Side-chain replacements in a minibinder against ribosomal protein L7A

The target was large subunit ribosomal protein L7A from Eubacteriaceae.

Target sequence: MLNKLGCSKNRVVGFKQTRKAIQEGRAKVVFLAKDVEKNLLEKIEELCKINNVELIYITTMKELGKACNIDVKAACAALIYDK

Starting binder: SNKIKRMWKLVDDIMEDDAVMGLKSFKLAAKIAKALNEAKSEKDFQRAKKEIIDLTKDLIKSLEKDIKKDPENRDKHLKMKKFAEKLLKEVEAN

Computed backbone of the complex, before any changes:
Amino acid sequence: MLNKLGCSKNRVVGFKQTRKAIQEGRAKVVFLAKDVEKNLLEKIEELCKINNVELIYITTMKELGKACNIDVKAACAALIYDK
Amino acid sequence: SNKIKRMWKLVDDIMEDDAVMGLKSFKLAAKIAKALNEAKSEKDFQRAKKEIIDLTKDLIKSLEKDIKKDPENRDKHLKMKKFAEKLLKEVEAN
């Protein structure tokens, strides 16, 4: 699951894109960094709970950014379903 | 429909305004979005509309309590309450 984040075709990154993927039913699983701001943490947790989307925690934003194969930290990301 | 598009715009505005909107408003918007996505028929839409009205009224009551209990954040709670009242008026009118 985590290794699939490395290909941009399989995922979205960041709060706005992750939120939209969850709401539109496109999110297969969501990854959330534990070291994000509390308000962001709670919002992603609530979105996943309301929409029954699996949530997996990653220790840091740095690790999640690396998993997504990007040069910056990532607060959250979602694997998306194939069309 | 234009009504559904207007409701989606309100939902998106609440959910994208991290600096102003609190978790209670975000929860409401998330539940509204789920109900709108699940509505497939006019009957589903009317059921979603009723649920939105009920949830929005509950949020307004909760914010009224927060205004009394949390004076340090009074302005934020008032702003959220005014937005929820606008949403309620628009939903009830359509």
């Amino acid at each position: 699951m985590l290794n699939k984040l490395g290909c941009s075709k399989n995922r979205v990154v960041g709060f706005k894109q992750t939120r939209k993927a969850i709401q539109e039913g496109r999110a297969k699983v969501v990854f959330l960094a534990k070291d994000v701001e509390k308000n962001l943490l709670e919002k992603i947790e609530e979105l996943c709970k309301i929409n029954n989307v699996e949530l997996i925690y990653i220790t840091t934003m740095k690790e999640l950014g690396k998993a997504c194969n990007i040069d910056v930290k990532a607060a959250c990301a979602a694997l998306i379903y194939d069309k | 429909s234009n009504k559904i598009k207007r409701m989606w715009k309100l939902v998106d505005d609440i959910m994208e305004d991290d600096a102003v909107m609190g978790l209670k408003s975000f929860k409401l918007a998330a539940k509204i979005a789920k109900a709108l996505n699940e509505a497939k028929s006019e009957k589903d839409f009317q059921r979603a509309k009723k649920e939105i009205i009920d949830l929005t009224k509950d949020l307004i009551k909760s914010l009224e309590k927060d205004i009394k209990k949390d004076p340090e954040n009074r302005d934020k709670h008032l702003k959220m309450k005014k937005f929820a009242e606008k949403l309620l008026k628009e939903v009830e009118a359509n």

All structures here are computer models, and every binding outcome is a prediction drawn from them rather than a measurement.

Mutant 1. Binder Met15 in helix 1, which rested against target Arg19 and Gln23, was changed to Leu, and loop residue Asp18, salt-bridged to target Lys43, to Met. Predicted binding was essentially unchanged. Neither new residue kept a steady contact, and two salt bridges were lost, from binder Asp12 to target Arg19 and binder Glu16 to target Lys16. The contacts do not explain why this cost so little. The starting binder remained the working design, which gave way only when a mutant surpassed it.

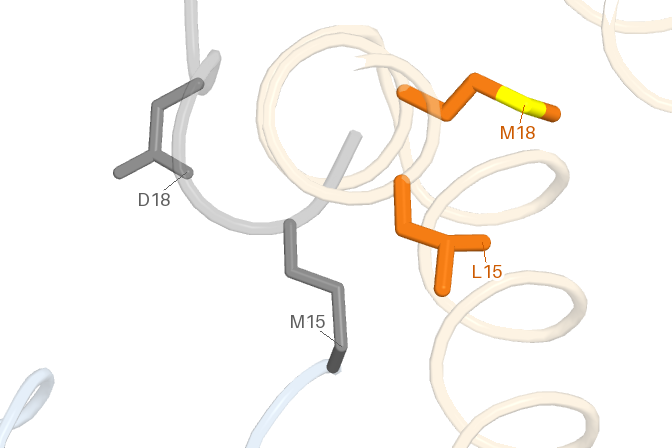
Met15 to Leu and Asp18 to Met, with the old binder overlaid on the new pose and old side chains gray, new ones orange and target residues blue (none near enough to draw here). Each close-up shows one of several predicted models, with close polar atoms joined by dashes; some don't hold up in repeat predictions, and the text doesn't count them.

Mutant 2. The replacements were Phe26 to Asp and Ala30 to Leu, both in helix 2. Phe26 lay against target Phe15, Arg19, Lys43 and Leu47, while Ala30 grazed target Gln23, Leu47 and Ile50. The pair was expected to reduce affinity sharply. No reliable complex emerged, perhaps because a carboxylate is costly to bury among nonpolar groups, or because Leu lacked room.

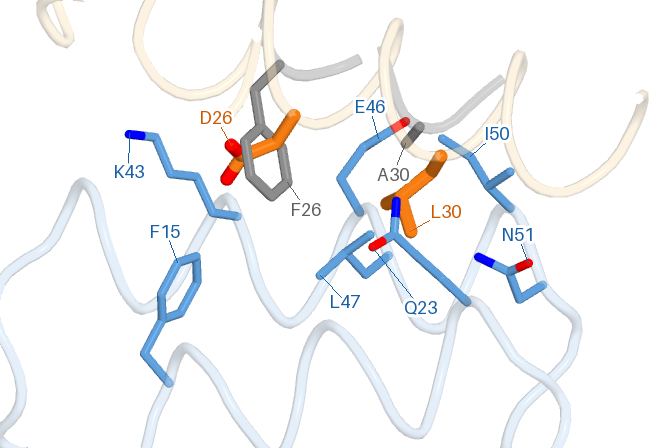
Phe26 to Asp and Ala30 to Leu on the earlier pose, near target Phe15, Lys43, Leu47 and Ile50.

Mutant 3. Trp8 in helix 1, with no steady target contact, became Tyr, and Lys27 in helix 2, lying against target Glu46, became Ile. The calculation favored this mutant, and it became the working design. Ile27 still met Glu46, and Tyr8 stayed clear of the target. Ile may offer a firmer surface to the glutamate's carbon chain than flexible Lys, though either replacement could have been responsible.

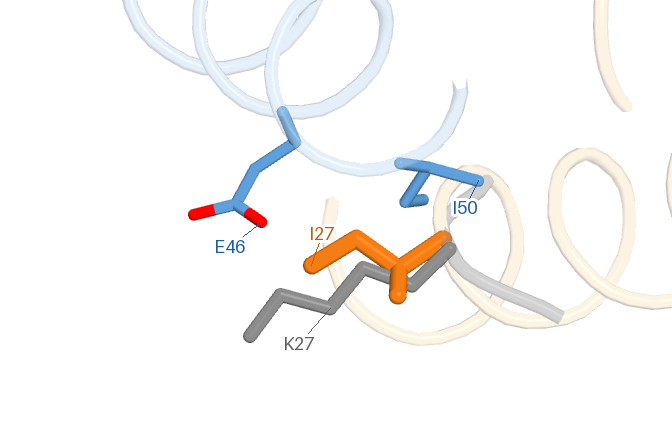
Lys27 to Ile, beside target Glu46 and Ile50.

Mutant 4. Ala30, at the edge of target Gln23, Leu47 and Ile50, was changed to Thr, and Lys34, a turn further along helix 2 and resting on target Ile50, to Phe. A large predicted loss followed. The binder's placement became uncertain; branched Thr or the rigid ring may have crowded the surface around Ile50.

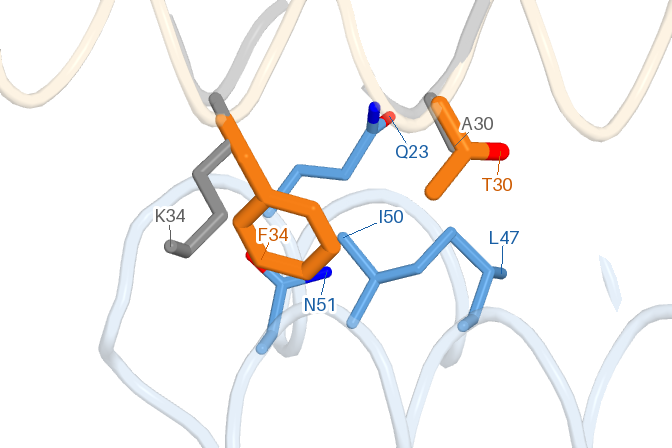
Ala30 to Thr and Lys34 to Phe on the earlier pose, with target Gln23, Leu47, Ile50 and Asn51.

Mutant 5. This mutant combined Glu16 to Arg with Phe26 to Leu. Glu16, in helix 1, formed salt bridges with target Lys16 and Arg19, and Phe26 covered the patch around target Phe15 and Leu47. It was a much poorer predicted binder, without a dependable pose. Arg would face like charges, and Leu would cover less surface than the ring.

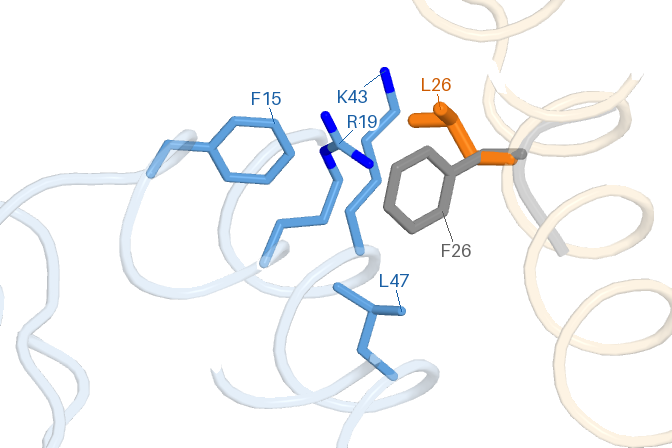
Phe26 to Leu on the earlier pose, facing target Phe15, Arg19, Lys43 and Leu47.

Mutant 6. Met15, against target Arg19 and Gln23, was changed to Gln, and Ala19, a loop residue without steady target contact, to Asp. Together they were predicted to improve binding, and both entered the working design. Gln15 leaned on target Arg19 and hydrogen-bonded to it and Gln23. Asp19 made no lasting contact, and binder Asp18 lost its salt bridge to target Lys43. The new hydrogen bonds were a tempting explanation, but this pair could not separate them from an indirect effect of Asp19.

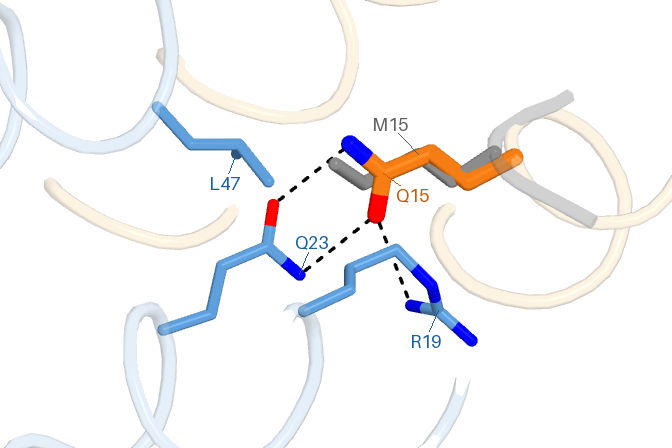
Met15 to Gln, with target Arg19, Gln23 and Leu47.

Mutant 7. In helix 2, Ala33 to Leu altered a residue that brushed target Gln23, and Lys34 to Arg one that lay on target Ile50. The calculation strongly disfavored the result and found no convincing pose. Since the positive charge was preserved, extra bulk at either position was a plausible cause.

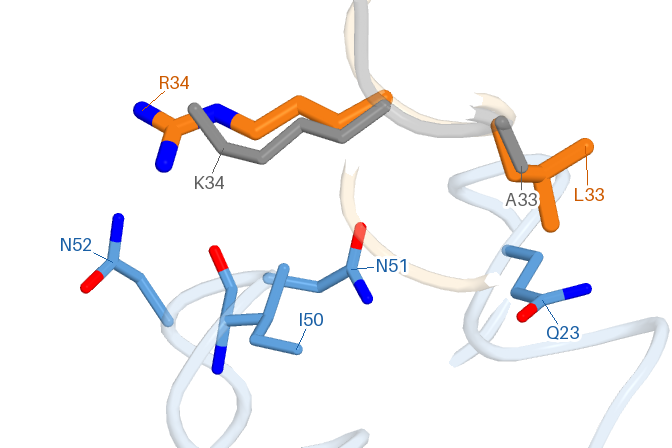
Ala33 to Leu and Lys34 to Arg on the earlier pose, near target Gln23, Ile50 and Asn51.

Mutant 8. Ile27, against target Glu46, was returned to Lys, and Asn37 in helix 2, hydrogen-bonded to the backbone of target Gln23, became Asp. This was predicted to impair binding severely, and the complex was poorly defined. Lys27 had been compatible with the starting pose, so suspicion fell more on Asp37, which cannot donate a side-chain hydrogen bond as Asn can.

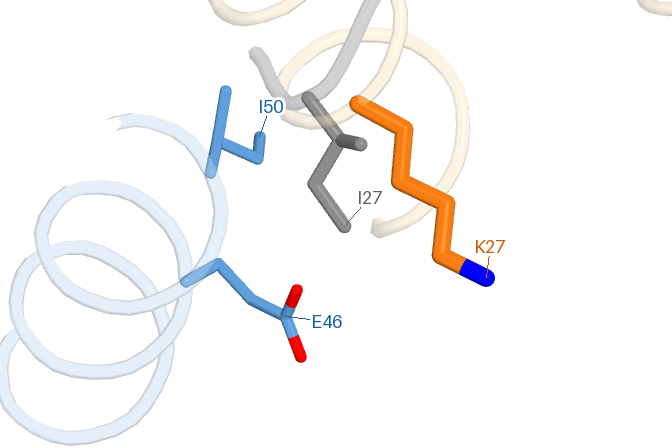
Ile27 to Lys on the earlier pose, beside target Glu46 and Ile50.

Mutant 9. Glu16, paired with target Lys16 and Arg19, became Gln, while Ala30, just touching target Gln23, Leu47 and Ile50, became Val. Expected affinity fell steeply. With no trustworthy pose to inspect, both the missing negative charge and the added bulk remained possible reasons.

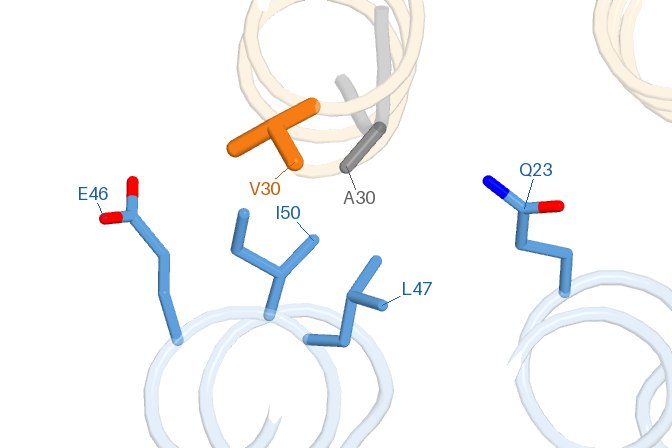
Ala30 to Val, among target Gln23, Glu46, Leu47 and Ile50.

Mutant 10. The sole replacement was Gln15 to Leu, at the residue hydrogen-bonded to target Arg19 and Gln23. It brought a large predicted loss, and the binder no longer settled reliably. Shorter, branched Leu may reach these residues poorly, as its lack of contact in mutant 1 suggested. It was tolerated there, however, so the surrounding sequence apparently mattered.

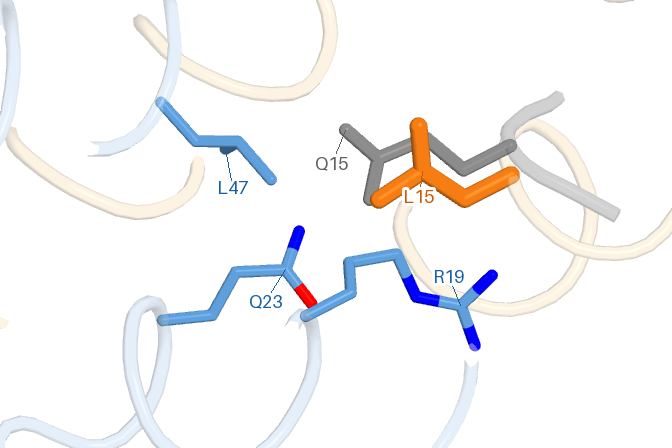
Gln15 to Leu, near target Arg19, Gln23 and Leu47.

Mutant 11. Glu16 to Phe changed the partner of target Lys16 and Arg19, and Ala33 to Asn changed a residue in light contact with target Gln23. The mutant was strongly disfavored by the calculation. Phe16 found no steady partner, whereas Asn33 brushed Gln23 much as Ala had, making the lost salt bridges the likelier cause.

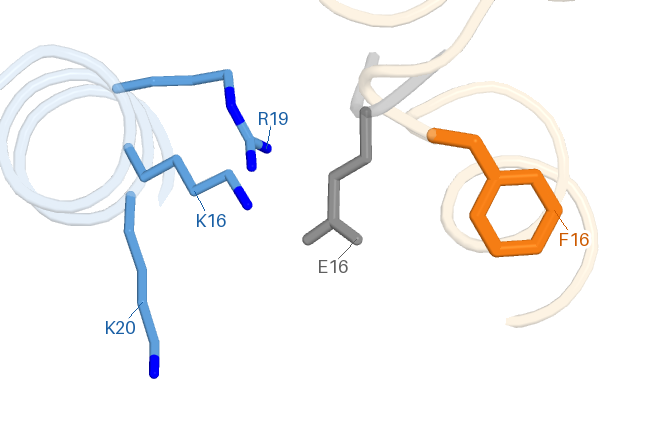
Glu16 to Phe, opposite target Lys16, Arg19 and Lys20.

Mutant 12. Gln15, bonded to target Arg19 and Gln23, was changed to Asp, and Lys34, on target Ile50, to Pro. Predicted binding was badly impaired, with no credible pose. Asp may have been too short for those partners, and Pro, lacking a backbone NH, could have distorted helix 2.

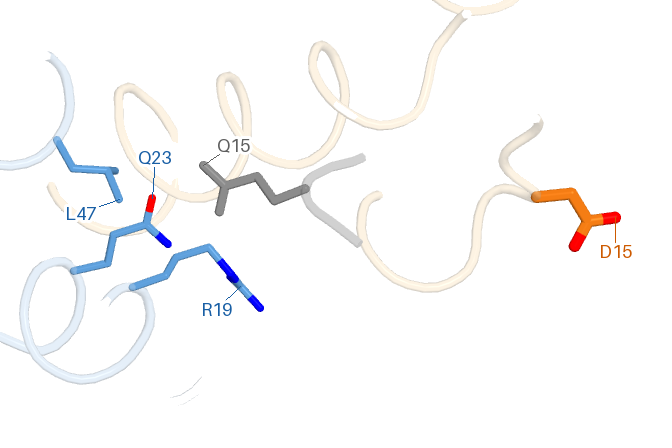
Gln15 to Asp on the earlier pose, with target Arg19, Gln23 and Leu47.

Mutant 13. Asp12 in helix 1, salt-bridged to target Arg19, became Asn, and Leu23 in helix 2, nestled against target Glu42 and Lys43, became Tyr. These replacements were expected to reduce affinity greatly. The modeled placement was unreliable, possibly because Asn gave up the charge or Tyr was too large.

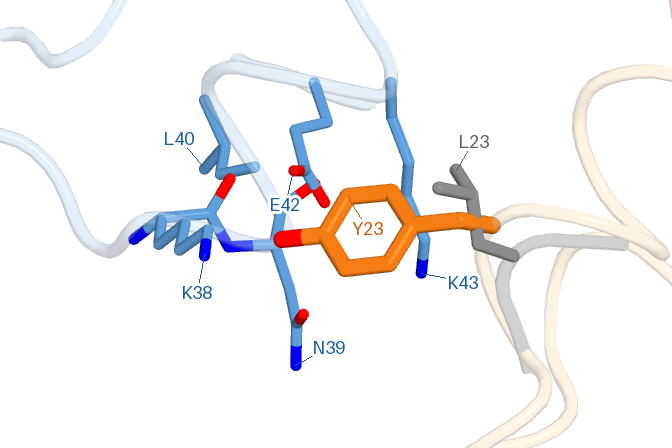
Leu23 to Tyr on the earlier pose, near target Asn39, Glu42 and Lys43.

Mutant 14. Leu23 to Asp came with Phe26 to Ser. Both old residues lay on target Lys43, with Leu23 also reaching Glu42 and Phe26 reaching Phe15, Arg19 and Leu47. The outcome was a far poorer predicted binder with no well-defined pose. Two small polar groups probably removed much of the hydrophobic contact, and Asp may also have repelled target Glu42.

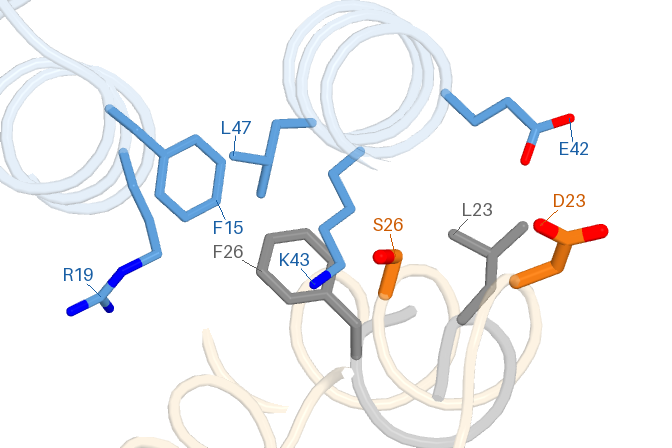
Leu23 to Asp and Phe26 to Ser on the earlier pose, facing target Phe15, Arg19, Glu42, Lys43 and Leu47.

Mutant 15. Val11 in helix 1, which skimmed target Gln23, was changed to Met, and Phe26, on the patch around target Phe15 and Leu47, to Ile. The predicted loss was large, and the pose doubtful. Both new residues were nonpolar, suggesting a problem of shape: Ile lacks the ring's breadth, and Met might intrude.

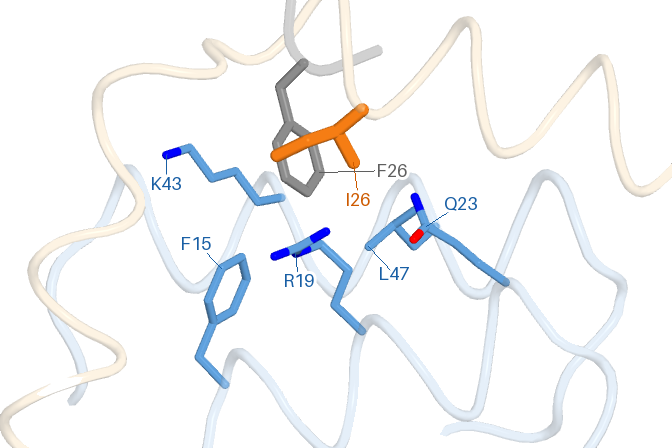
Phe26 to Ile, with target Phe15, Arg19, Lys43 and Leu47.

Mutant 16. Phe26, spanning target Phe15, Arg19, Lys43 and Leu47, became Val, and Lys34, against target Ile50, became Glu. The calculation heavily disfavored the pair and yielded no secure complex. Val would probably leave a gap, while Glu reversed a charge and offered Ile50 a shorter carbon chain.

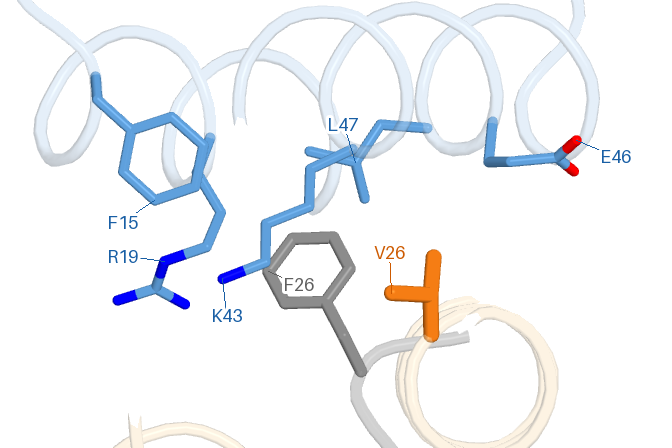
Phe26 to Val on the earlier pose, opposite target Phe15, Arg19, Lys43 and Leu47.

Mutant 17. Lys34 to Ile was tested alone, at the contact with target Ile50. It was predicted to impair binding greatly, leaving the pose unresolved. Hydrophobicity was evidently not enough: the slender, flexible Lys chain may lie across Ile50 with its charge in water, which branched Ile could not imitate.

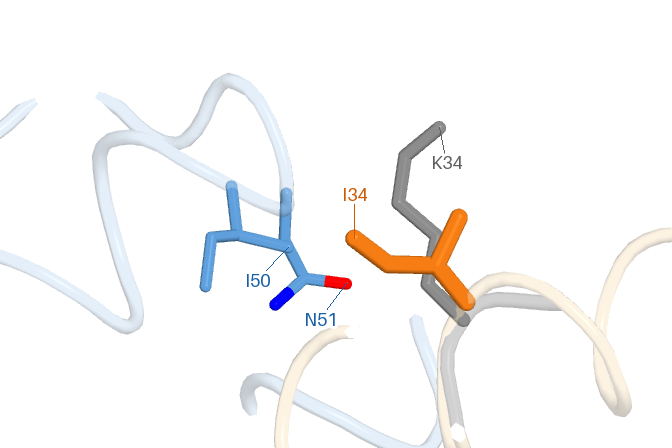
Lys34 to Ile on the earlier pose, beside target Ile50 and Asn51.

Mutant 18. Gln15, hydrogen-bonded to target Arg19 and Gln23, became Glu, and Glu16, salt-bridged to target Lys16 and Arg19, became Ser. Affinity was expected to drop substantially. Yet Glu15 lay against target Arg19, formed a salt bridge with it and hydrogen-bonded to Gln23, and binder Asp18 regained target Lys43. Ser16 had no steady contact. The new ion pairs may not have made up for those of Glu16, or a charge at position 15 may have been costly to bury.

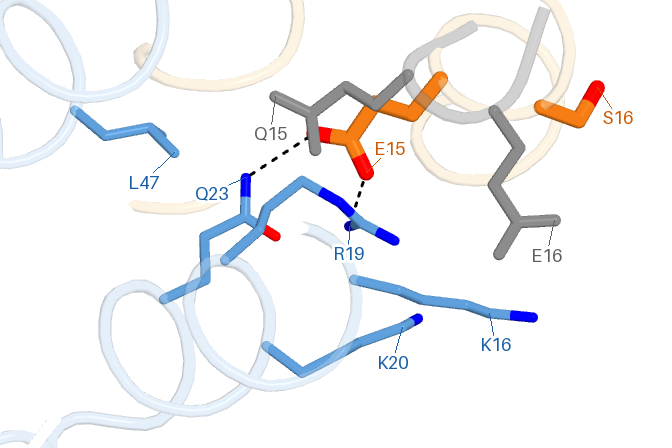
Gln15 to Glu and Glu16 to Ser, near target Lys16, Arg19, Lys20 and Gln23.

Mutant 19. Gln15, with its hydrogen bonds to target Arg19 and Gln23, was returned to Met. This gave a large predicted gain and a new working design. Met15 lay against both residues and made a backbone hydrogen bond to Arg19. Binder Asp18 now touched target Phe15 and Arg19, and formed a salt bridge with Arg19 as binder Glu16 lost its own. Long, unbranched Met probably suited the carbon portions of its partners better than an amide did. The sequence differed from mutant 3 only by Ala19 to Asp, so the gain in mutant 6 apparently came from Asp19, perhaps through the shape or charge of the loop.

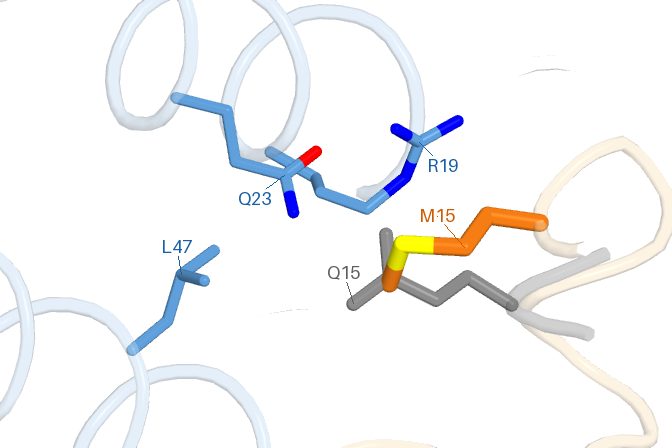
Gln15 to Met, with target Arg19, Gln23 and Leu47.

Mutant 19 was the best design overall, a far better predicted binder than the start, with a confidently modeled interface. It carried Trp8 to Tyr, Ala19 to Asp and Lys27 to Ile.

Final binder: SNKIKRMYKLVDDIMEDDDVMGLKSFILAAKIAKALNEAKSEKDFQRAKKEIIDLTKDLIKSLEKDIKKDPENRDKHLKMKKFAEKLLKEVEAN

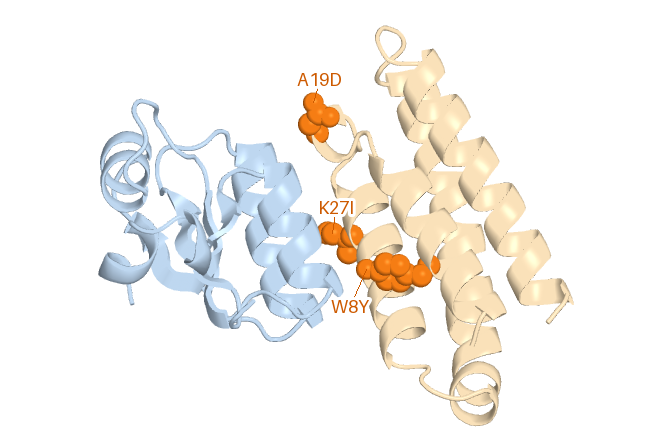
The final complex, with the target pale blue, the binder pale orange and side chains differing from the start as orange spheres.

For this target, the predictions favored a broad aromatic ring at binder position 26, covering target Phe15, Arg19, Lys43 and Leu47. Around it they favored Met15 against target Arg19 and Gln23, Leu23 against Glu42 and Lys43, Ile27 against Glu46, and Lys31 and Lys34 against Ile50. Polar support came from binder Asn37, bonded to the target Gln23 backbone, and from the loop, where Asp18 paired with target Arg19 and both Asp18 and Met21 made backbone hydrogen bonds to target Lys43. Acidic residues at binder positions 12, 16 and 19 also appeared worth keeping near this basic surface.

The predictions argued against shrinking Phe26, enlarging Ala30, removing the charge of Glu16, or placing branched nonpolar residues at positions 15 and 34. Only the last warning rested on single replacements; the others came from pairs and were less certain. Overall, a fitting side-chain shape seemed to count for more than extra hydrophobicity or additional polar bonds.